Designing a nanobody against a TetR family regulator

The target is a TetR family transcriptional regulator from Massilia, possibly a single domain of it: AAPRPLMGRFVQQSLLDAAEQLFVEQGVSRTTLQHIATAAGVTRGAIYWHFDDKGALFNAMMDRATLPFECALCVMEQANVSDPLHDVRDFMLEIFRVTEQEPGPRRVFEIASLKVEFVDELDAVRERRSQSQQEWMMHVEGRIRLGLESGQVRAGVNPRTIALGLWATMDGMIRNWMFEPKAFGLMETGMHVIDTLLDGIRARPIA

The binder starts as this nanobody: EVQLVESGGGVVQPGGSLRLSCVASRIDVELTSMAWYRQTPGNQRDWLATILISGSTFYADSVKGRFTVSRDNAKNTVYLQMNSLRPEDTALYYCRDRYRGYWGQGTLVTVSS

Here is the predicted structure of the unmutated complex.
Amino acid sequence: AAPRPLMGRFVQQSLLDAAEQLFVEQGVSRTTLQHIATAAGVTRGAIYWHFDDKGALFNAMMDRATLPFECALCVMEQANVSDPLHDVRDFMLEIFRVTEQEPGPRRVFEIASLKVEFVDELDAVRERRSQSQQEWMMHVEGRIRLGLESGQVRAGVNPRTIALGLWATMDGMIRNWMFEPKAFGLMETGMHVIDTLLDGIRARPIA
Amino acid sequence: EVQLVESGGGVVQPGGSLRLSCVASRIDVELTSMAWYRQTPGNQRDWLATILISGSTFYADSVKGRFTVSRDNAKNTVYLQMNSLRPEDTALYYCRDRYRGYWGQGTLVTVSS
């Protein structure tokens, strides 16, 4: 028989594909695990082997969509010494690029931003989002601290405050773009905004 | 129904090493993202390391270079190899399934001379 992990991964991916479609069409609240199993052509037992509830499935969907960003964080950690603000810039611009240009991740971020209600049944979803934000904040804060140590970031900058501001800016820009994607270019506008913010914390050369 | 059981904690001198294990049941560790955390009394749980489905790993700055997360799919187990331990690493250590949000019971690591 096929190895369990390989066959299970195929079924898991099919379930995530079906869930993304149904969540977009009818929202998270109206979609059940049974709806997803039926759409994916699998049994009720098969879906419950992979996911205890809709929140677990949602978190798996989010993890799949954020995998490129997790890989980018890994690269950023490895390449950290010469220009830590450039690393932060490249990471944030990649988030904007993927959101604007990659249909899969874009669909998932739209679901997460516009189609989910945070009620008690989705506590695991809220917790995953909070943890992901904390992980992101810690990595970006660390890069800003490296910039302070190297003299690339001006004295007096609070790394945690700036990391929080960058997160809030990114989140707000993505949400606003999702409401009216044709109103502005997310990558183009995002680049200008991020560059402005990062320029504001760089150490100034002596005139 | 999902259970995560951490083990391998103990008392070790500074500079020593320990390997923590997290044995999972009712989930396949290969099909989820797993993470390690630690907690000291009165504080929030601190994220330490994550291993993704792809096998990619990520680490908090405080442990990077000293700790390594890995998994053994055949044993349905995730490991945290901890080297060059310091007194500040003393904590209760937890593994977590990121999809379902389950926590294990924790295993205590004490680093003292």
């Amino acid at each position: 028989a096929a190895p369990r992990p390989l066959m299970g991964r195929f079924v898991q991916q099919s379930l995530l594909d079906a869930a993304e479609q149904l969540f977009v069409e009818q929202g998270v609240s109206r979609t059940t695990l049974q709806h997803i199993a039926t759409a994916a052509g699998v049994t009720r037992g098969a879906i419950y082997w992979h996911f205890d509830d809709k929140g677990a499935l949602f978190n798996a969907m989010m993890d799949r969509a954020t995998l490129p960003f997790e890989c980018a964080l890994c690269v950023m950690e490895q390449a950290n010494v010469s220009d830590p603000l450039h690393d932060v810039r490249d990471f944030m611009l990649e988030i904007f690029r993927v959101t604007e240009q990659e249909p899969g991740p874009r669909r998932v971020f739209e679901i997460a931003s516009l189609k989910v209600e945070f009620v008690d049944e989705l506590d695991a979803v809220r917790e995953r989002r909070s943890q992901s934000q904390q992980e992101w904040m810690m990595h970006v804060e660390g890069r800003i601290r490296l910039g302070l140590e190297s003299g690339q970031v001006r004295a007096g900058v609070n790394p945690r405050t700036i990391a929080l501001g960058l997160w809030a800016t990114m989140d707000g820009m993505i949400r606003n773009w999702m409401f009216e994607p044709k109103a502005f270019g997310l990558m183009e506008t995002g680049m200008h905004v991020i560059d402005t913010l990062l320029d504001g914390i760089r150490a100034r050369p002596i005139a | 129904e999902v259970q995560l059981v951490e083990s391998g904690g103990g008392v070790v001198q500074p500079g020593g090493s320990l390997r923590l294990s997290c044995v999972a049941s009712r989930i396949d560790v290969e099909l989820t993202s797993m993470a390690w955390y630690r907690q000291t009394p009165g504080n929030q749980r601190d994220w330490l390391a994550t291993i993704l489905i792809s096998g990619s790993t990520f680490y908090a700055d405080s442990v990077k270079g000293r700790f390594t997360v890995s998994r053994d799919n055949a044993k349905n187990t995730v490991y945290l190899q901890m080297n060059s331990l310091r007194p500040e690493d003393t904590a209760l250590y937890y593994c977590r399934d990121r999809y379902r949000g389950y926590w294990g019971q924790g295993t205590l690591v004490t680093v003292s001379s």

The site is mostly helical. It takes in the target's residues from P5 to Q12, Y48 to E77 and A124 to G142, mixing acids such as D52, D63, E70 and E135 with nonpolar side chains such as L67, L73 and C74. Numbering runs sequentially along each chain and follows no antibody scheme. Every structure and outcome here is computed, so each is at best a plausible guess, untested by measurement. Each round alters the template, the best design so far, beginning with a nanobody that cannot be reliably placed on the target.

1. What happens with I to R at position 53, in the binder's CDR2? Prediction: The variant scores below the template and is dropped. Neither version settles into a trustworthy position on the target, so there are no contacts to explain why arginine does worse.

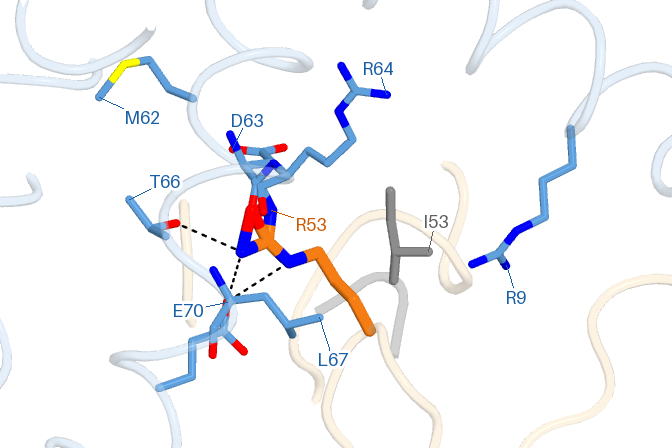
I to R at position 53, with the old side chain gray, the new one orange, and target residues including D63, L67 and E70 blue. Here and below, any dashes link polar atoms that lie close in one sampled model; the description keeps to bonds found in a majority of the models.

2. What about the opposite charge, I to D at position 53? Prediction: It scores about level with the template, so isoleucine stays. The placement is still uncertain, leaving no way to say what an acid here would meet.

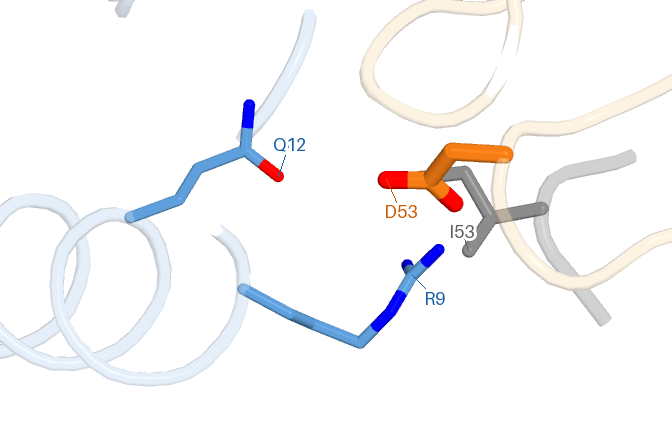
I to D at position 53, with target R9 and Q12.

3. What does L to N at position 52, next door in CDR2, do? Prediction: It is predicted to strengthen binding and is carried forward. The nanobody now takes a definite position, with N52 resting against target E70 and hydrogen bonding to it. Leucine's side chain cannot donate a hydrogen bond, so a polar group plausibly suits this acidic neighborhood better.

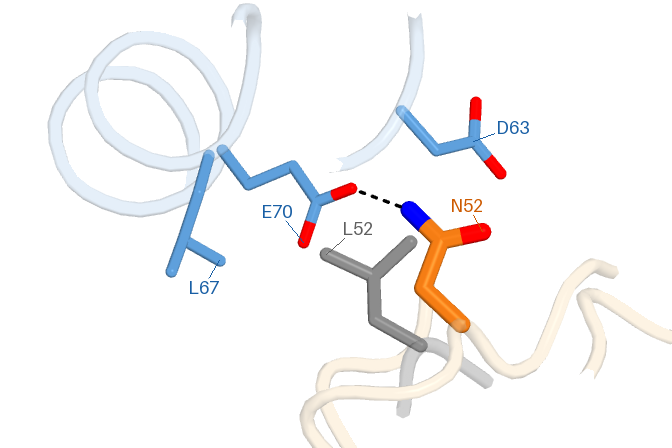
L to N at position 52, with target D63, L67 and E70.

4. How does F to L at position 58, also in CDR2, fare? Prediction: This design is superior by the score and becomes the template. The phenylalanine lies against target E70 and L73, whereas leucine keeps only L73. Elsewhere, binder N52 and S54 meet target L67, and the backbone of binder E30 hydrogen bonds to target R9. The smaller side chain may let its neighbors sit closer.

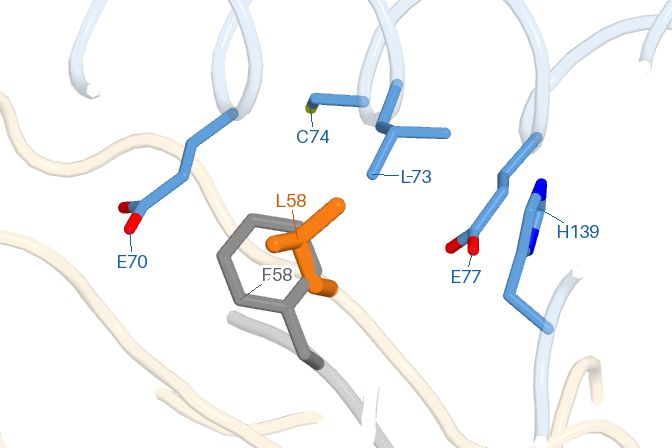
F to L at position 58, with target E70, L73, C74, E77 and H139.

5. What follows from N to Y at position 52? Prediction: Tyrosine is predicted to boost binding, and it is kept. Asparagine touches target L67 and bonds to E70; tyrosine lies against target E70, C74 and E135 and hydrogen bonds to E135. Binder T50 also bonds to target Q131, while binder L58 reaches target E77 and E135. Tyrosine probably helps by retaining a hydrogen bond donor while adding a ring that spans two stretches of the target.

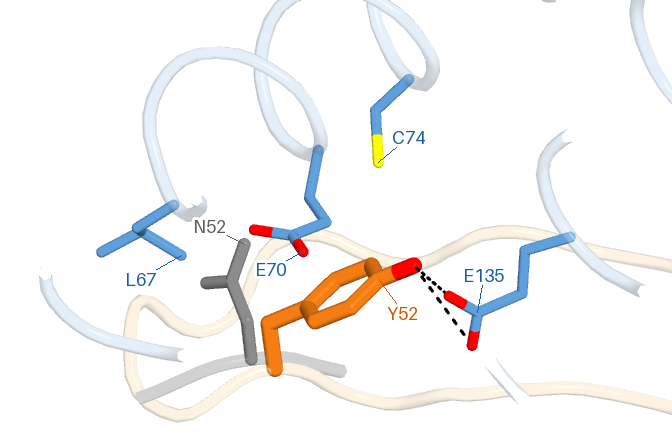
N to Y at position 52, with target L67, E70, C74 and E135.

6. Turning to CDR3, what is the effect of V in place of the binder's arginine, R to V at position 100? Prediction: It scores far below the template and is discarded. Arginine hydrogen bonds to the backbone of target H50, and with valine the whole nanobody loses its reliable placement. A short, nonpolar side chain cannot make that bond, which suggests a polar anchor matters here.

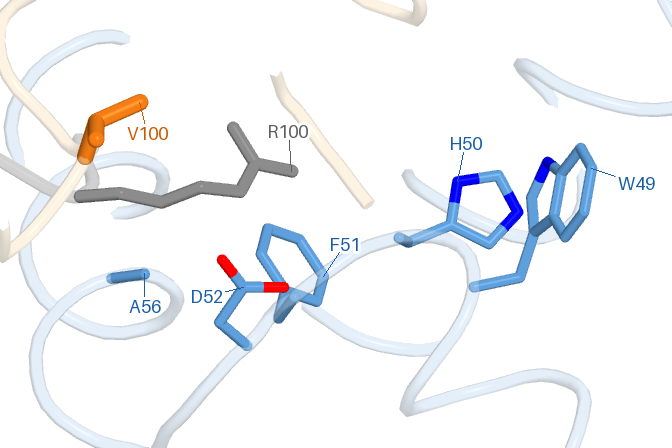
R to V at position 100, with target W49, H50, F51 and D52.

7. And G to F at position 101, one step along CDR3? Prediction: The score hardly moves, and glycine stays. Glycine only grazes target E127, while the ring covers target D123, A124 and E127. Binder Y99 also meets target A56, but binder Y102 loses its hydrogen bond to target D52. The gains and the loss may cancel.

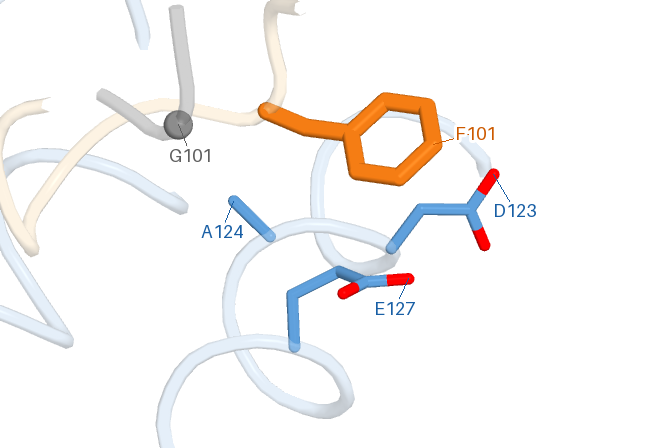
G to F at position 101, with target D123, A124 and E127.

8. Back in CDR2, what comes of I to V at position 53? Prediction: The two designs score about alike, so the template stands. Both side chains rest on target L67, and the variant adds a contact between binder R96 and target E127. Isoleucine's extra carbon appears to contribute little.

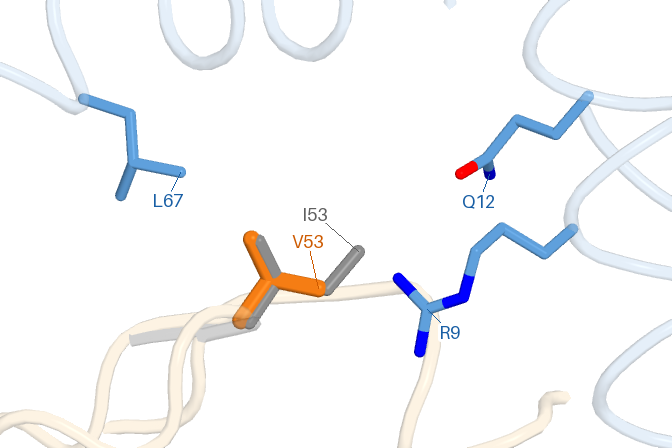
I to V at position 53, with target R9, Q12 and L67.

9. What if CDR3 takes two changes, R to H at position 96 and Y to F at position 99? Prediction: The pair scores above the template, and both are adopted. Position 96 trades a salt bridge with target E127 for a hydrogen bond to target Q131. Binder F99 keeps tyrosine's backbone bond to target N59 and its packing against A60 and D63, and now leans on N59 too. Binder S33 and W47 gain hydrogen bonds to target D63 and E135 respectively, and binder A60 meets target M138. Meanwhile, binder T50 loses its bond to target Q131, and binder Y52 stops packing against target C74 and E135. The benefit may lie in this broad resettling, and neither change can be credited alone.

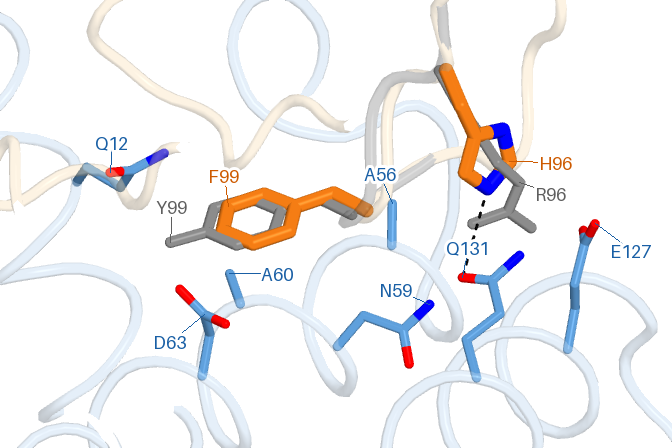
R to H at position 96 and Y to F at position 99, with target N59, A60, D63, E127 and Q131.

10. How does the design respond to Y to K at position 59, in CDR2? Prediction: Binding is predicted to stay much the same, and tyrosine remains. The tyrosine just brushes target H139. Lysine makes backbone hydrogen bonds with target E77 and H139, and binder R98 forms a salt bridge with target D63. These added contacts do not explain the flat result.

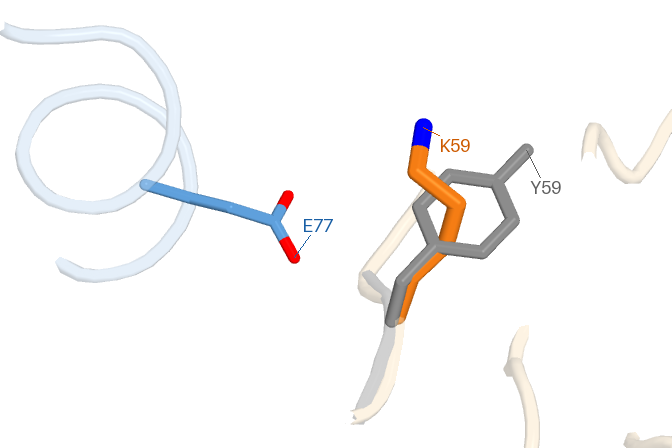
Y to K at position 59, with target E77.

11. Where does S to L at position 56, in CDR2, lead? Prediction: Leucine is predicted to strengthen binding and joins the template. Serine scarcely reaches target C74, whereas leucine nestles against target E70, C71 and C74. Binder Y52 also gains contact with target D63, and binder L58 with target E70. A larger hydrophobic side chain likely suits the two cysteines and the carbon stem of the glutamate.

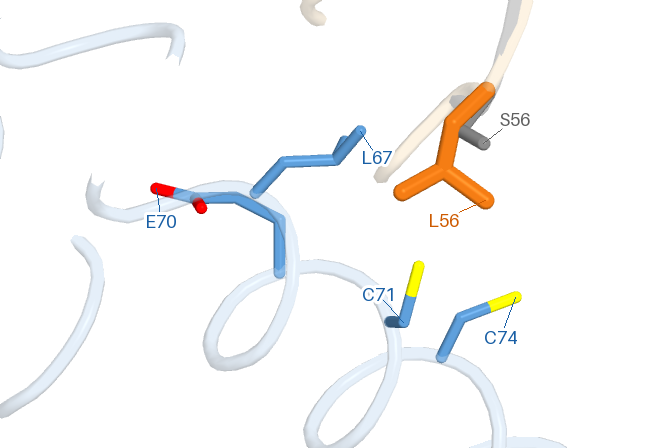
S to L at position 56, with target L67, E70, C71 and C74.

12. What do I to R at position 53 and L to D at position 58 do together? Prediction: They are predicted to weaken binding greatly, and neither is kept. In the template, binder I53 lightly touches target R9 and Q12, and binder L58 sits against target E70, L73 and C74. The variant has no dependable placement. Arginine near target R9 and aspartate near target E70 could each be repelled, and leucine's packing is given up, but the two effects cannot be separated.

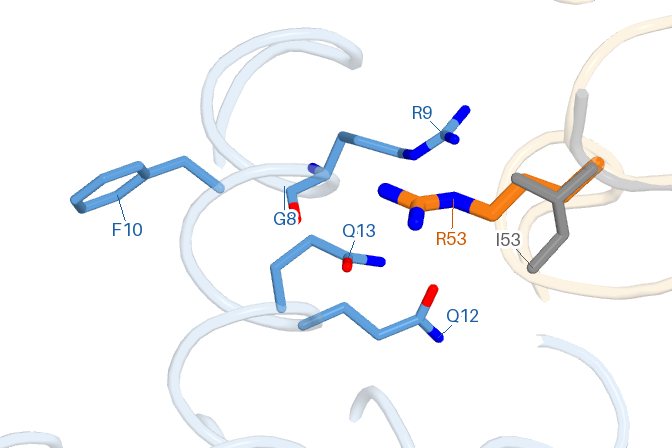
I to R at position 53, overlaid on the template's pose, with target G8, R9, F10, Q12 and Q13.

13. What about R to N at position 100, in CDR3? Prediction: The variant is inferior by the score, so arginine stays. By now arginine bonds to the backbone of target H50 and lies against target D52, forming a salt bridge. Asparagine offers only a hydrogen bond to that aspartate's backbone, although binder E30 gains a backbone bond to target R9. Set beside valine, this suggests that polarity preserves the placement, while arginine's reach and charge add more.

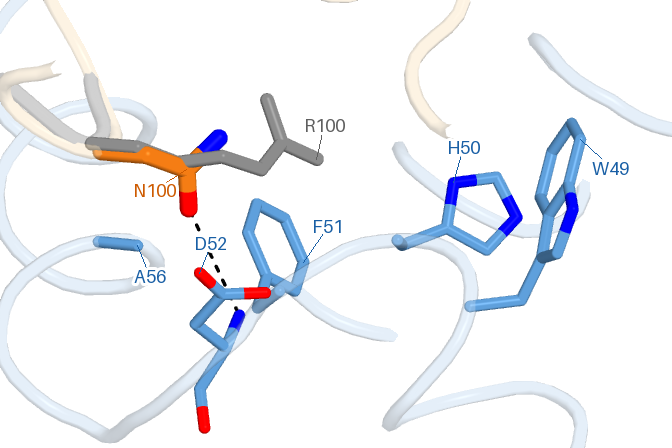
R to N at position 100, with target W49, H50, F51 and D52.

14. How does Y to N at position 102, in the same loop, turn out? Prediction: It scores on a par with the template, which is retained. Tyrosine hydrogen bonds to target D52, whereas asparagine finds no lasting partner, and binder R100 stops packing against that aspartate. The tyrosine's bond therefore seems dispensable.

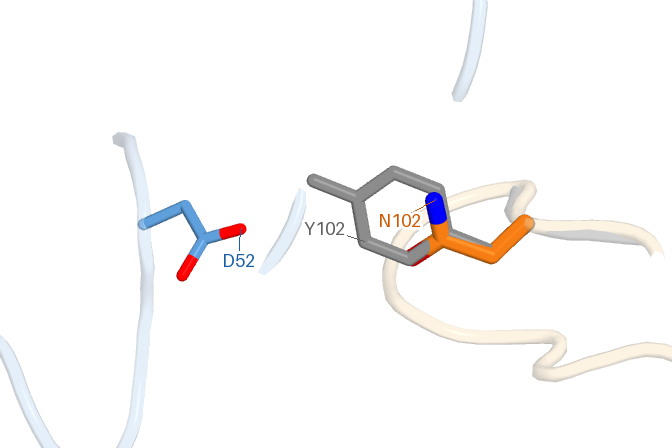
Y to N at position 102, with target D52.

15. What results from F to S at position 99 with Y to I at position 102? Prediction: This CDR3 pair is predicted to diminish binding sharply and is set aside. Serine keeps the backbone bond to target N59 and adds a hydrogen bond to target D63, but the ring's packing against target N59, A60 and D63 disappears. Isoleucine loses the bond to target D52. Binder S33 and Y52 let go of target D63, and binder S54 of target L67, despite new contacts with target E135 and H139. Since position 102 tolerates asparagine, the missing ring at 99 is the likelier cause, though neither change is tested alone.

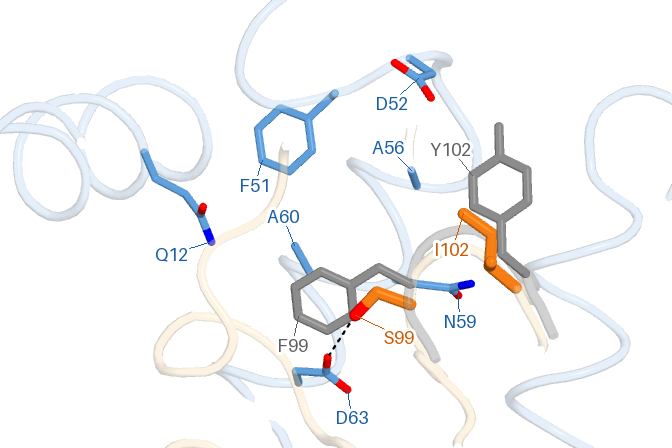
F to S at position 99 and Y to I at position 102, with target D52, N59, A60 and D63.

The best design is the template from round 11, which scores far above the start and is confidently placed. It carries Y52, L56, L58, H96 and F99 as its new residues: EVQLVESGGGVVQPGGSLRLSCVASRIDVELTSMAWYRQTPGNQRDWLATIYISGLTLYADSVKGRFTVSRDNAKNTVYLQMNSLRPEDTALYYCHDRFRGYWGQGTLVTVSS

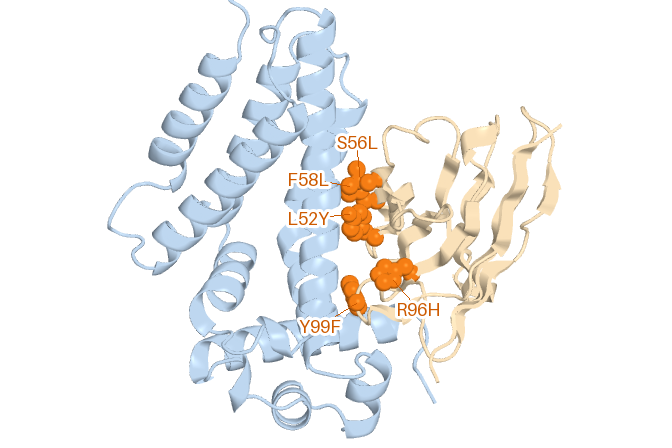
The final complex, with the target pale blue, the binder pale orange, and side chains that differ from the start as orange spheres.

What, then, does this target want from a binder? In CDR2, the predictions favor tyrosine at 52, a ring with a polar tip that ends up against target D63 and E70, and leucines at 56 and 58 to cover the target helix from E70 to C74. In CDR3, they favor a long, positive side chain at 100 for target H50 and D52. They also favor, as a pair, phenylalanine at 99 over target N59, A60 and D63 and histidine at 96 bonding to target Q131.

Unchanged binder residues complete the modelled interface, though their importance is untested: L31 lies against target G8 and R9, W47 against target E135, M138 and H139, and R26, K64 and R98 pair with target D52, E77 and E135 respectively.

The predictions argue against short, uncharged residues at binder position 100, against arginine at 53, alone or with aspartate at 58, and against serine at 99 combined with isoleucine at 102. The extra contacts offered by lysine at 59 or phenylalanine at 101 bring no clear predicted gain.